# A minibinder on the N-terminal edge of a pentapeptide repeat protein

The target is a pentapeptide repeat-containing protein from *Geobacter metallireducens*, and the binder is a 94-residue minibinder. All structures and binding outcomes described here were computed; none was measured in an experiment.

Target sequence: MGQFSIAVDSEGAYIHHSRFNGANFTGADMKKVNIEKGNFTDANLTNASFTGAKLRYATFKGAVLKGADFSFADLSYTDLSSLDLGGANFRGANLEGTTLTGATFNRADFRGADLTRSRYGVTTVYDSSSSRLVEDFAPVTCAELQDAGATIDSTTKCVKGH

Starting binder sequence: MSASNKNVSSSFIAKSGKEYTLPPPDVSDLTKEQKKIIKSDLSDEEALFKLLKSLPKLKKQYNEIKKKEGKKDLLKFLKIAFIFFLLIKAQLKQ

The binder covers the first 35 or so residues of the target. This surface is a mix. Target Met1, Phe4, Ile6, Ile15, Phe20, Phe25, Met30 and Ile35 offer greasy patches, the strand from Tyr14 to Arg19 offers backbone for pairing, and Asp9, Glu11, Arg19, Asp29 and Lys31 bring charge. In the starting model, binder helix 4 lies across much of the greasy surface, the N-terminal loop and strand 1 run near target Arg19 to Asn24, and Phe49 on helix 2 meets target Met1.

## Trial 1: P24A + L52I

Binder Pro24 sits in a loop and Leu52 on helix 2, and neither had a steady contact with the target. With both substitutions, predicted binding was far stronger, and the variant became the working design. Ala24 and Ile52 still made no steady contact. The gains were on strand 1, where the Ser10 side chain formed an H-bond to the backbone of target His17 and Ser11 paired with His17 backbone to backbone. Asn5 lost its H-bond to the backbone of target Asn24. The contacts do not show how two residues away from the interface brought this about, or which mattered.

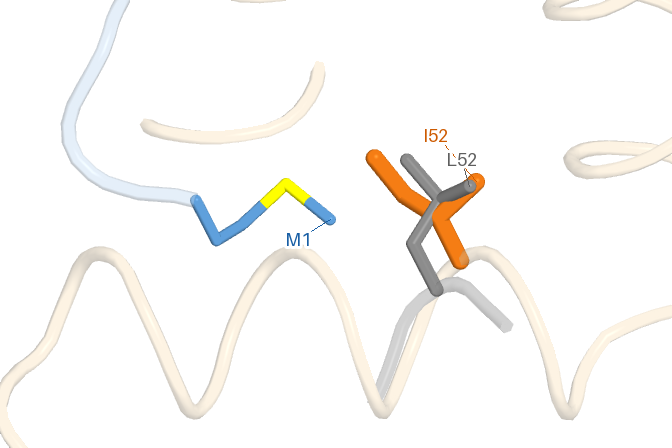
Close-up of L52I near target Met1, with the old side chain in gray, the new one in orange and the target residue in blue. Throughout, dashed lines are the polar contacts of just the one model drawn; the description keeps to bonds found in a majority of the models.

## Trial 2: E33K + F82V

Glu33, on helix 1, touched nothing on the target, while Phe82, on helix 4, lay against target Ile6. Predicted binding became far weaker, so the working design stood. Val82 met target Phe4 instead of Ile6, and the binder shifted. Ser10 lost its contacts with target His17 and Ser18, while Asn5 regained its H-bond to the backbone of Asn24. Valine's smaller side chain probably covers this greasy patch less well, though E33K came with it.

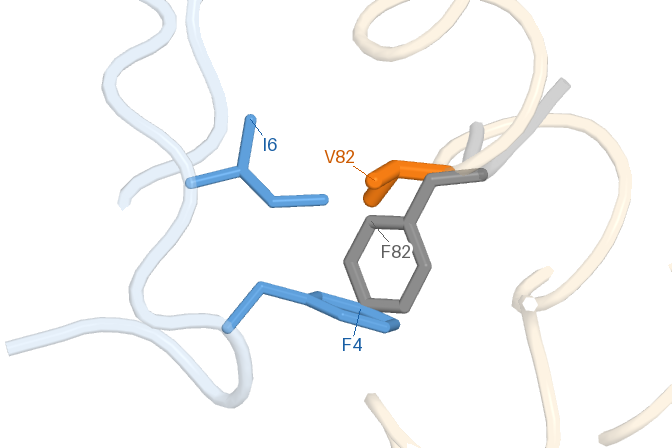
Close-up of F82V with target Phe4 and Ile6.

## Trial 3: F49W + L86R

Phe49, on helix 2, rested on target Phe4, and Leu86, on helix 4, rested on target Met30. The model rated this variant stronger in predicted binding, and it replaced the working design. Arg86 kept the contact with Met30 and added a salt bridge to target Asp29, along with an H-bond to that residue's backbone. Trp49 had no steady contact in this model. Arginine's positive charge beside Asp29 is the likelier source of the gain, but the pair was not separated.

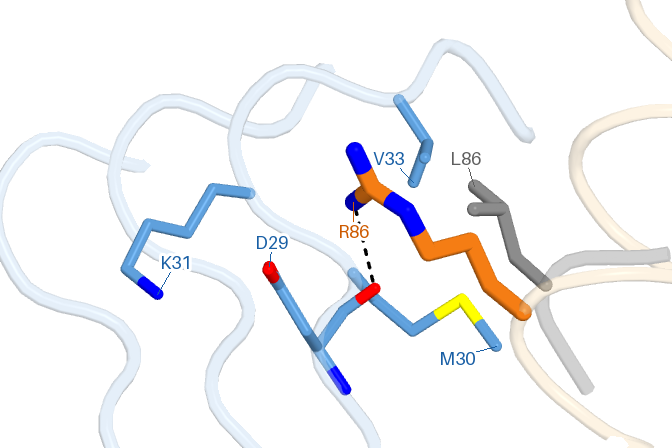
Close-up of L86R with target Asp29, Met30, Lys31 and Val33.

## Trial 4: S11P + A90V

Ser11, on strand 1, paired backbone to backbone with target His17, and Ala90, near the end of helix 4, sat against target Ala28. The result was far weaker predicted binding, and the substitutions were dropped. The binder could no longer be placed with confidence, so there are no new contacts to read. Proline has no backbone NH to offer an H-bond, which may have disturbed the strand pairing; the contribution of Val90 is unknown.

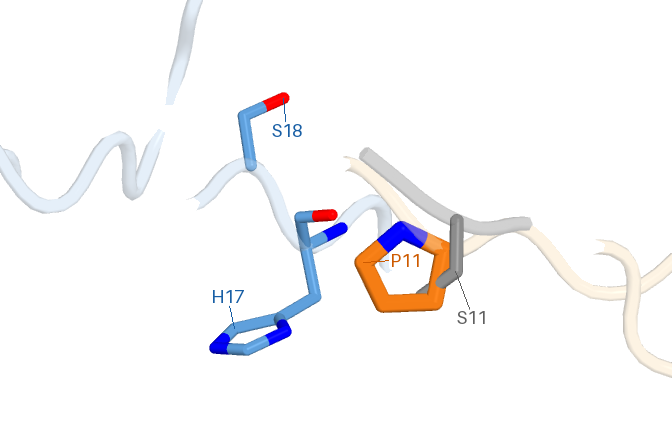
Close-up of S11P, the variant laid onto the earlier design's pose, with target His17 and Ser18.

## Trial 5: F12A + L87I

Phe12, on strand 1, only grazed target Tyr14 and His16. Leu87, on helix 4, lay on target Phe25. Together the substitutions made predicted binding far weaker, and the working design was kept. Again the model gave no reliable placement. Alanine removes a whole aromatic ring at position 12, whereas isoleucine at 87 changes shape but not size. Either could have contributed.

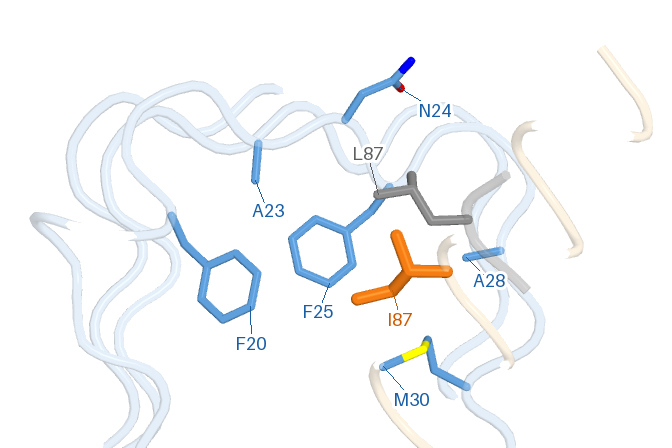
Close-up of L87I with target Phe20, Ala23, Asn24, Phe25, Ala28 and Met30.

## Trial 6: S9H + S10Q

These neighbors lie on strand 1. Ser9 paired through its backbone with target Arg19, and the Ser10 side chain formed an H-bond to target Ser18. Predicted binding dropped to far weaker, leaving the working design in place. His9 merely brushed Arg19, while Gln10 reached the backbone of Arg19 and leaned on Phe20. The binder shifted, and Ser11 lost its pairing with His17, Phe84 its contact with Phe20, and Gln91 its H-bond to the backbone of Asn24. The larger side chains may not fit this close strand pairing.

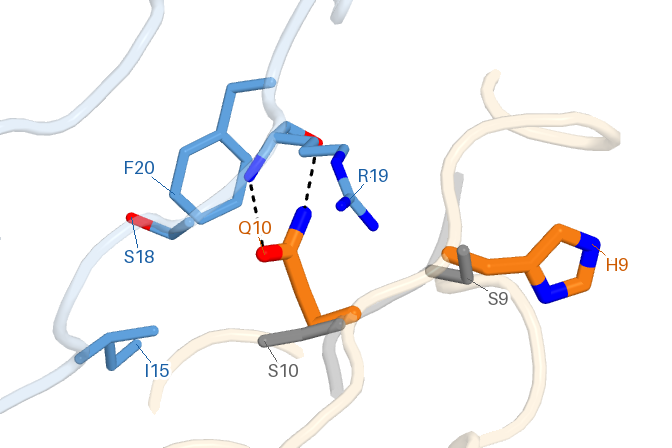
Close-up of S10Q and S9H, the old binder laid onto the new pose, with target Ile15, Ser18, Arg19 and Phe20.

## Trial 7: K15N + K72Y

Lys15 is a loop residue with no steady target contact, and Lys72, on helix 4, lightly touched target Glu11. Predicted binding was about the same, and the working design was not replaced. Neither Asn15 nor Tyr72 made a steady contact. The faint approach of Lys72 to Glu11 was apparently dispensable, despite the opposite charges.

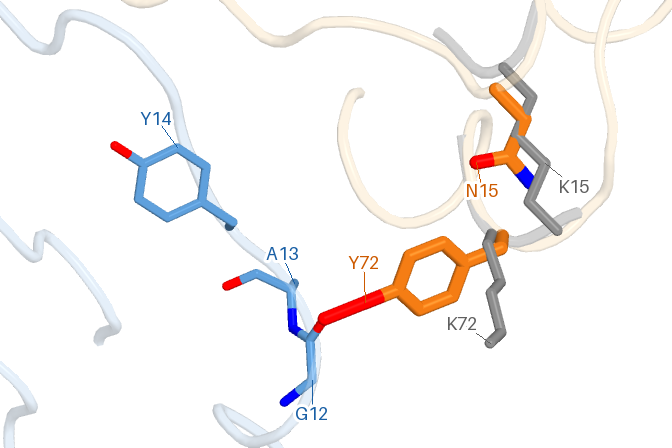
Close-up of K72Y and K15N, the old binder laid onto the new pose, with target Gly12, Ala13 and Tyr14.

## Trial 8: I80D + F84Y

Both residues are on helix 4. Ile80 had no steady contact in the working design, though it had met target Ile15 in the starting one; Phe84 sat against target Phe20. This variant was far weaker in predicted binding and was set aside. Neither Asp80 nor Tyr84 held a steady contact, although Leu48 gained one with target Phe4. A negative charge at 80 and an added hydroxyl at 84 both make this greasy helix face more polar, a plausible reason for the loss.

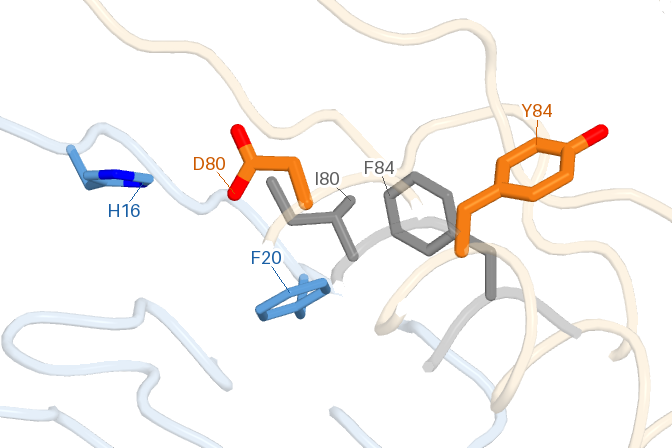
Close-up of I80D and F84Y with target His16 and Phe20.

## Trial 9: V8P + I83L

Val8, in the N-terminal loop, touched target Phe20. Ile83, on helix 4, touched target Phe20, Val33 and Ile35. Predicted binding was far weaker, so neither substitution was carried forward. Pro8 kept Phe20 and added Ala23. Leu83 kept Val33 and Ile35 but lost Phe20, and Arg86 lost its contact with Met30. These are small changes for so large a drop, and the contacts do not fully explain it.

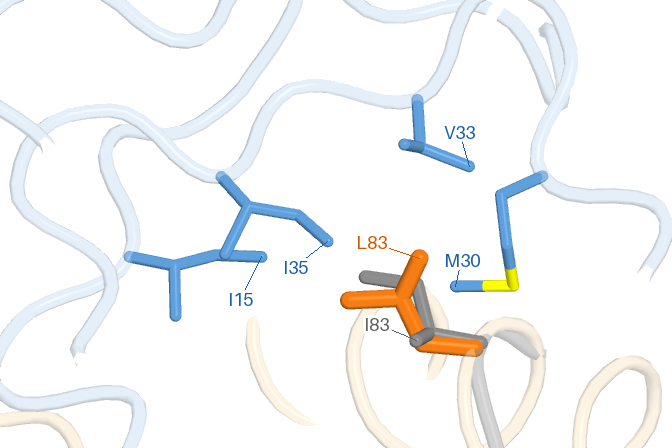
Close-up of I83L, the old binder laid onto the new pose, with target Ile15, Met30, Val33 and Ile35.

## Trial 10: A3V + S10K

Ala3, in the N-terminal loop, skimmed target Asn24, and Ser10 again held its H-bond to target Ser18. The variant came out weaker in predicted binding, and the working design remained. Val3 still skimmed Asn24. Lys10 kept the H-bond to Ser18 and added contact with Ile15 and an H-bond to the backbone of Asn34, while Arg86 lost its contact with Met30. More contacts at position 10 did not mean better predicted binding, and the model does not show why.

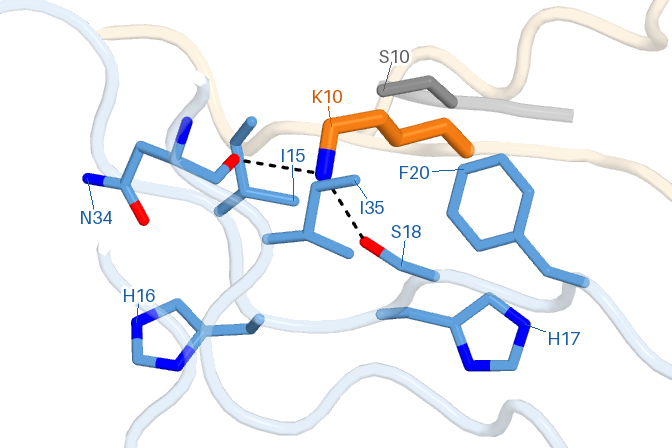
Close-up of S10K with target Ile15, His16, His17, Ser18, Phe20, Asn34 and Ile35.

## Trial 11: S43D + L55V

Ser43 and Leu55 are both loop residues that had no steady contact with the target. Predicted binding was stronger with both replaced, and this variant became the working design. Asp43 and Val55 also stayed clear of the target. Elsewhere, Glu45 came to rest on target Ile6 and Leu75 on target Ser10. Against that, Asp44 moved near the like-charged Asp29, and Arg86 lost its H-bond to the backbone of Asp29. The contacts do not explain the gain.

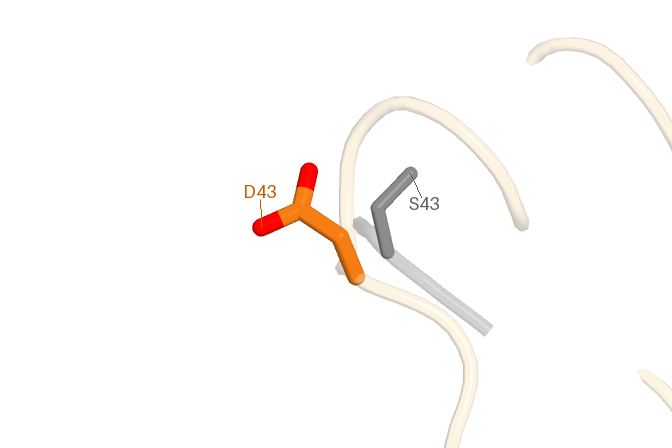
Close-up of S43D, the old binder laid onto the new pose, with no target residue close enough to be drawn.

## Trial 12: R86K + A90I

In the working design, Arg86 held its salt bridge to target Asp29, touched Met30 and formed an H-bond to the backbone of Lys31. Ala90 lay against target Ala28. Far weaker predicted binding followed, and the working design was retained. The binder had no dependable placement. Lysine keeps the positive charge, so the much bulkier isoleucine facing Ala28 is a reasonable suspect, though not an isolated one.

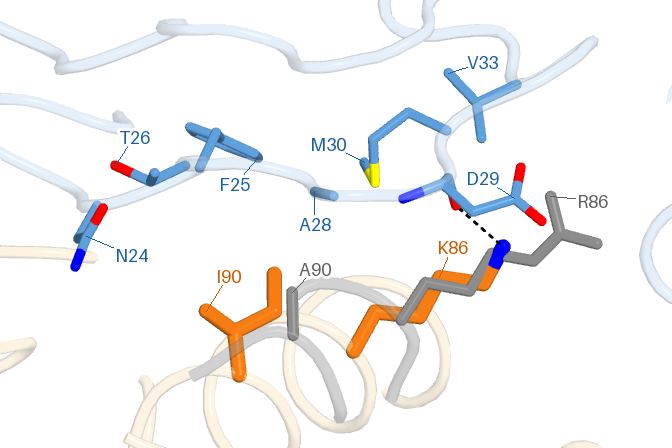
Close-up of R86K and A90I with target Asn24, Phe25, Thr26, Ala28, Asp29, Met30 and Val33.

## Trial 13: K53I + R86W

Lys53, on helix 2, glanced off target Met1, while Arg86 made the contacts with Asp29, Met30 and Lys31 just described. The substitutions left predicted binding far weaker and were not kept. No trustworthy pose emerged. Tryptophan has no positive charge with which to answer Asp29, which probably hurt, although K53I was present too.

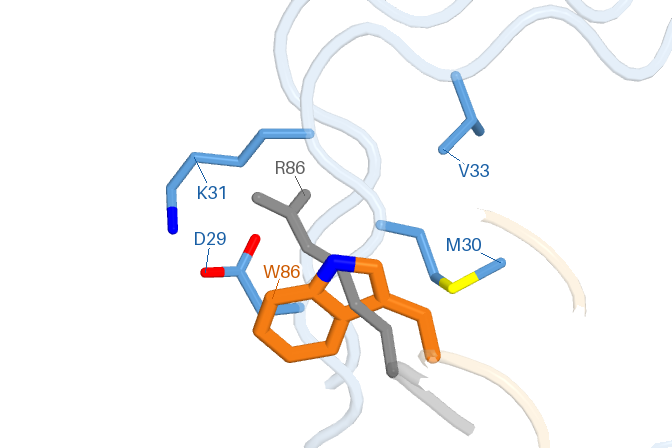
Close-up of R86W with target Asp29, Met30, Lys31 and Val33.

## Trial 14: W49E + R86K

Trp49, on helix 2, now lay across target Met1, Phe4 and Ile6, and Arg86 was still bound to Asp29. Predicted binding was weaker, and the working design was unchanged. Glu49 touched nothing steadily. Lys86 kept the salt bridge to Asp29 and its contact with Met30, with an H-bond to the backbone of Asp29. The binder shifted, and Glu45 lost its contacts with target Ser5. A charged side chain suits the greasy Met1, Phe4 and Ile6 patch poorly, which may account for much of the loss.

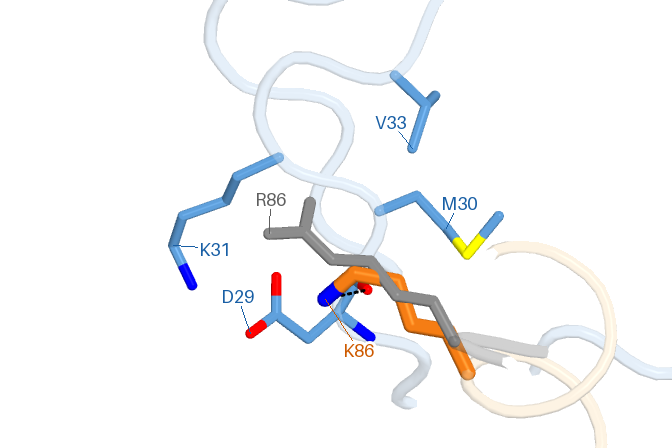
Close-up of R86K with target Asp29, Met30, Lys31 and Val33.

## Trial 15: F12Q + K79I

Phe12 grazed target Tyr14, Ile15 and His16. Lys79, on helix 4, lay along Ser10, Ile15 and Asn34 of the target and formed H-bonds to the backbones of Ala13 and Asn34. The outcome was far weaker predicted binding, and the working design held. The model could not settle on a placement. Isoleucine cannot replace lysine's side-chain H-bonds, and glutamine gives up the aromatic ring at 12; the two effects cannot be separated.

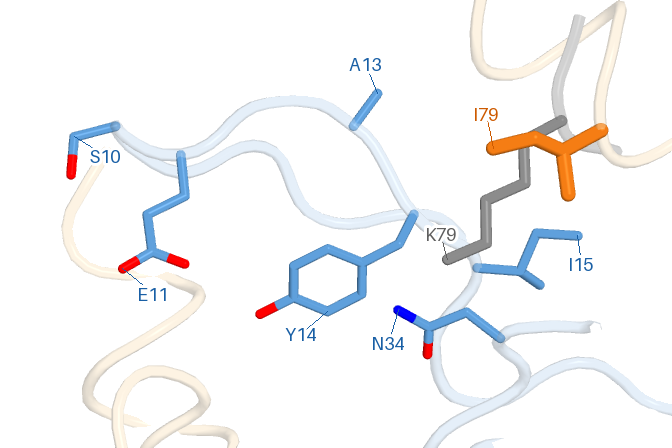
Close-up of K79I with target Ser10, Glu11, Ala13, Tyr14, Ile15 and Asn34.

## Trial 16: N7G + F12L

Asn7, in the N-terminal loop, brushed target Arg19 and Asn21, and Phe12 had the light contacts already described. Predicted binding was again far weaker, and the substitutions were discarded. Gly7 still brushed Arg19, Leu12 reached only Tyr14, and Glu45 traded Ser5 for Phe4. Leucine is greasy but not aromatic, so the ring at position 12 may matter, with the caveat that N7G was also present.

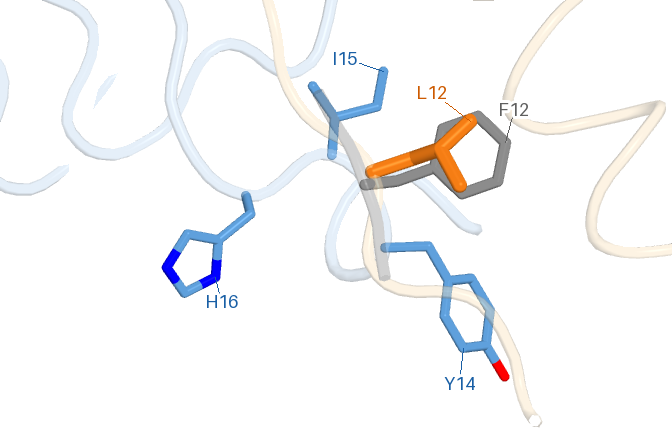
Close-up of F12L with target Tyr14, Ile15 and His16.

## Trial 17: L87I + Q94L

Leu87 lay on target Phe25, and Gln94, in the C-terminal loop, touched target Thr26 and formed an H-bond to its backbone. Predicted binding was far weaker, and the working design stayed as it was. Ile87 still met Phe25, and Leu94 still met Thr26 but without the H-bond, which leucine's nonpolar side chain cannot make. Leu75 also lost its contact with Ser10. The missing H-bond is a likely part of the loss.

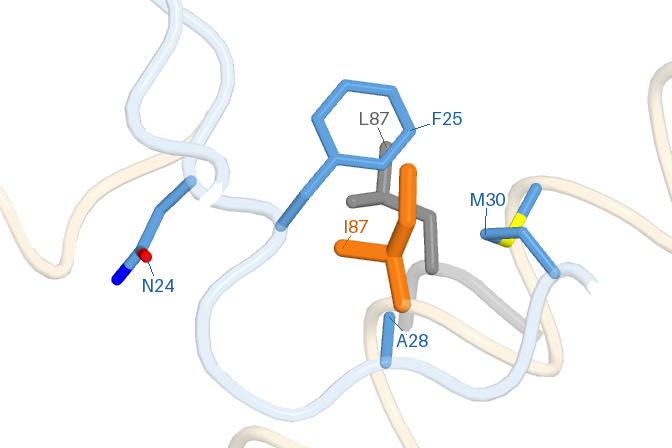
Close-up of L87I with target Asn24, Phe25, Ala28 and Met30.

## The final design

The best design carries P24A, S43D, F49W, L52I, L55V and L86R, and its predicted binding is far stronger than that of the starting design.

Final binder sequence: MSASNKNVSSSFIAKSGKEYTLPAPDVSDLTKEQKKIIKSDLDDEEALWKLIKSVPKLKKQYNEIKKKEGKKDLLKFLKIAFIFFRLIKAQLKQ

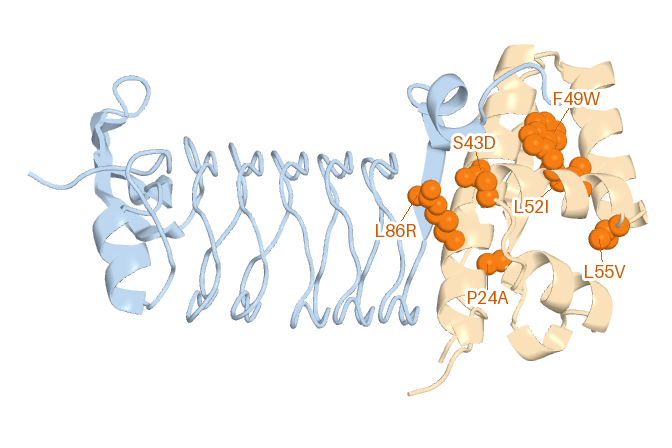
The whole final complex, with the target in pale blue, the binder in pale orange and the side chains that differ from the start as orange spheres.

## What this target wants from a binder

The predictions favor a greasy helix 4 with a few polar side chains at set points. Leu75, Leu78, Ile80, Phe82, Ile83, Phe84 and Leu87 cover target residues from Phe4 to Ile35. Where these were tested, a smaller, more polar or merely reshaped side chain came with far weaker predicted binding, always alongside a second substitution. Lys79 and Gln94 appear to earn their places through H-bonds to the target's backbone. Position 86 wants a positive charge facing Asp29: arginine arrived with a gain, and lysine could keep the salt bridge, though no variant with lysine matched the working design. Position 90, against Ala28, seems to want a small residue.

On strand 1, the predictions favor small serines at 9 and 10, a residue other than proline at 11, and phenylalanine at 12, where alanine, glutamine and leucine all accompanied large losses. On helix 2, position 49 suits a broad aromatic side chain over Met1, Phe4 and Ile6, and a negative charge there is best avoided.

Two cautions remain. Substitutions away from the interface accompanied both a large gain and a smaller one that the contacts do not explain, and extra contacts, as with Lys10, did not guarantee stronger predicted binding. Because every variant changed two residues, each of these preferences is an inference that single substitutions would need to test.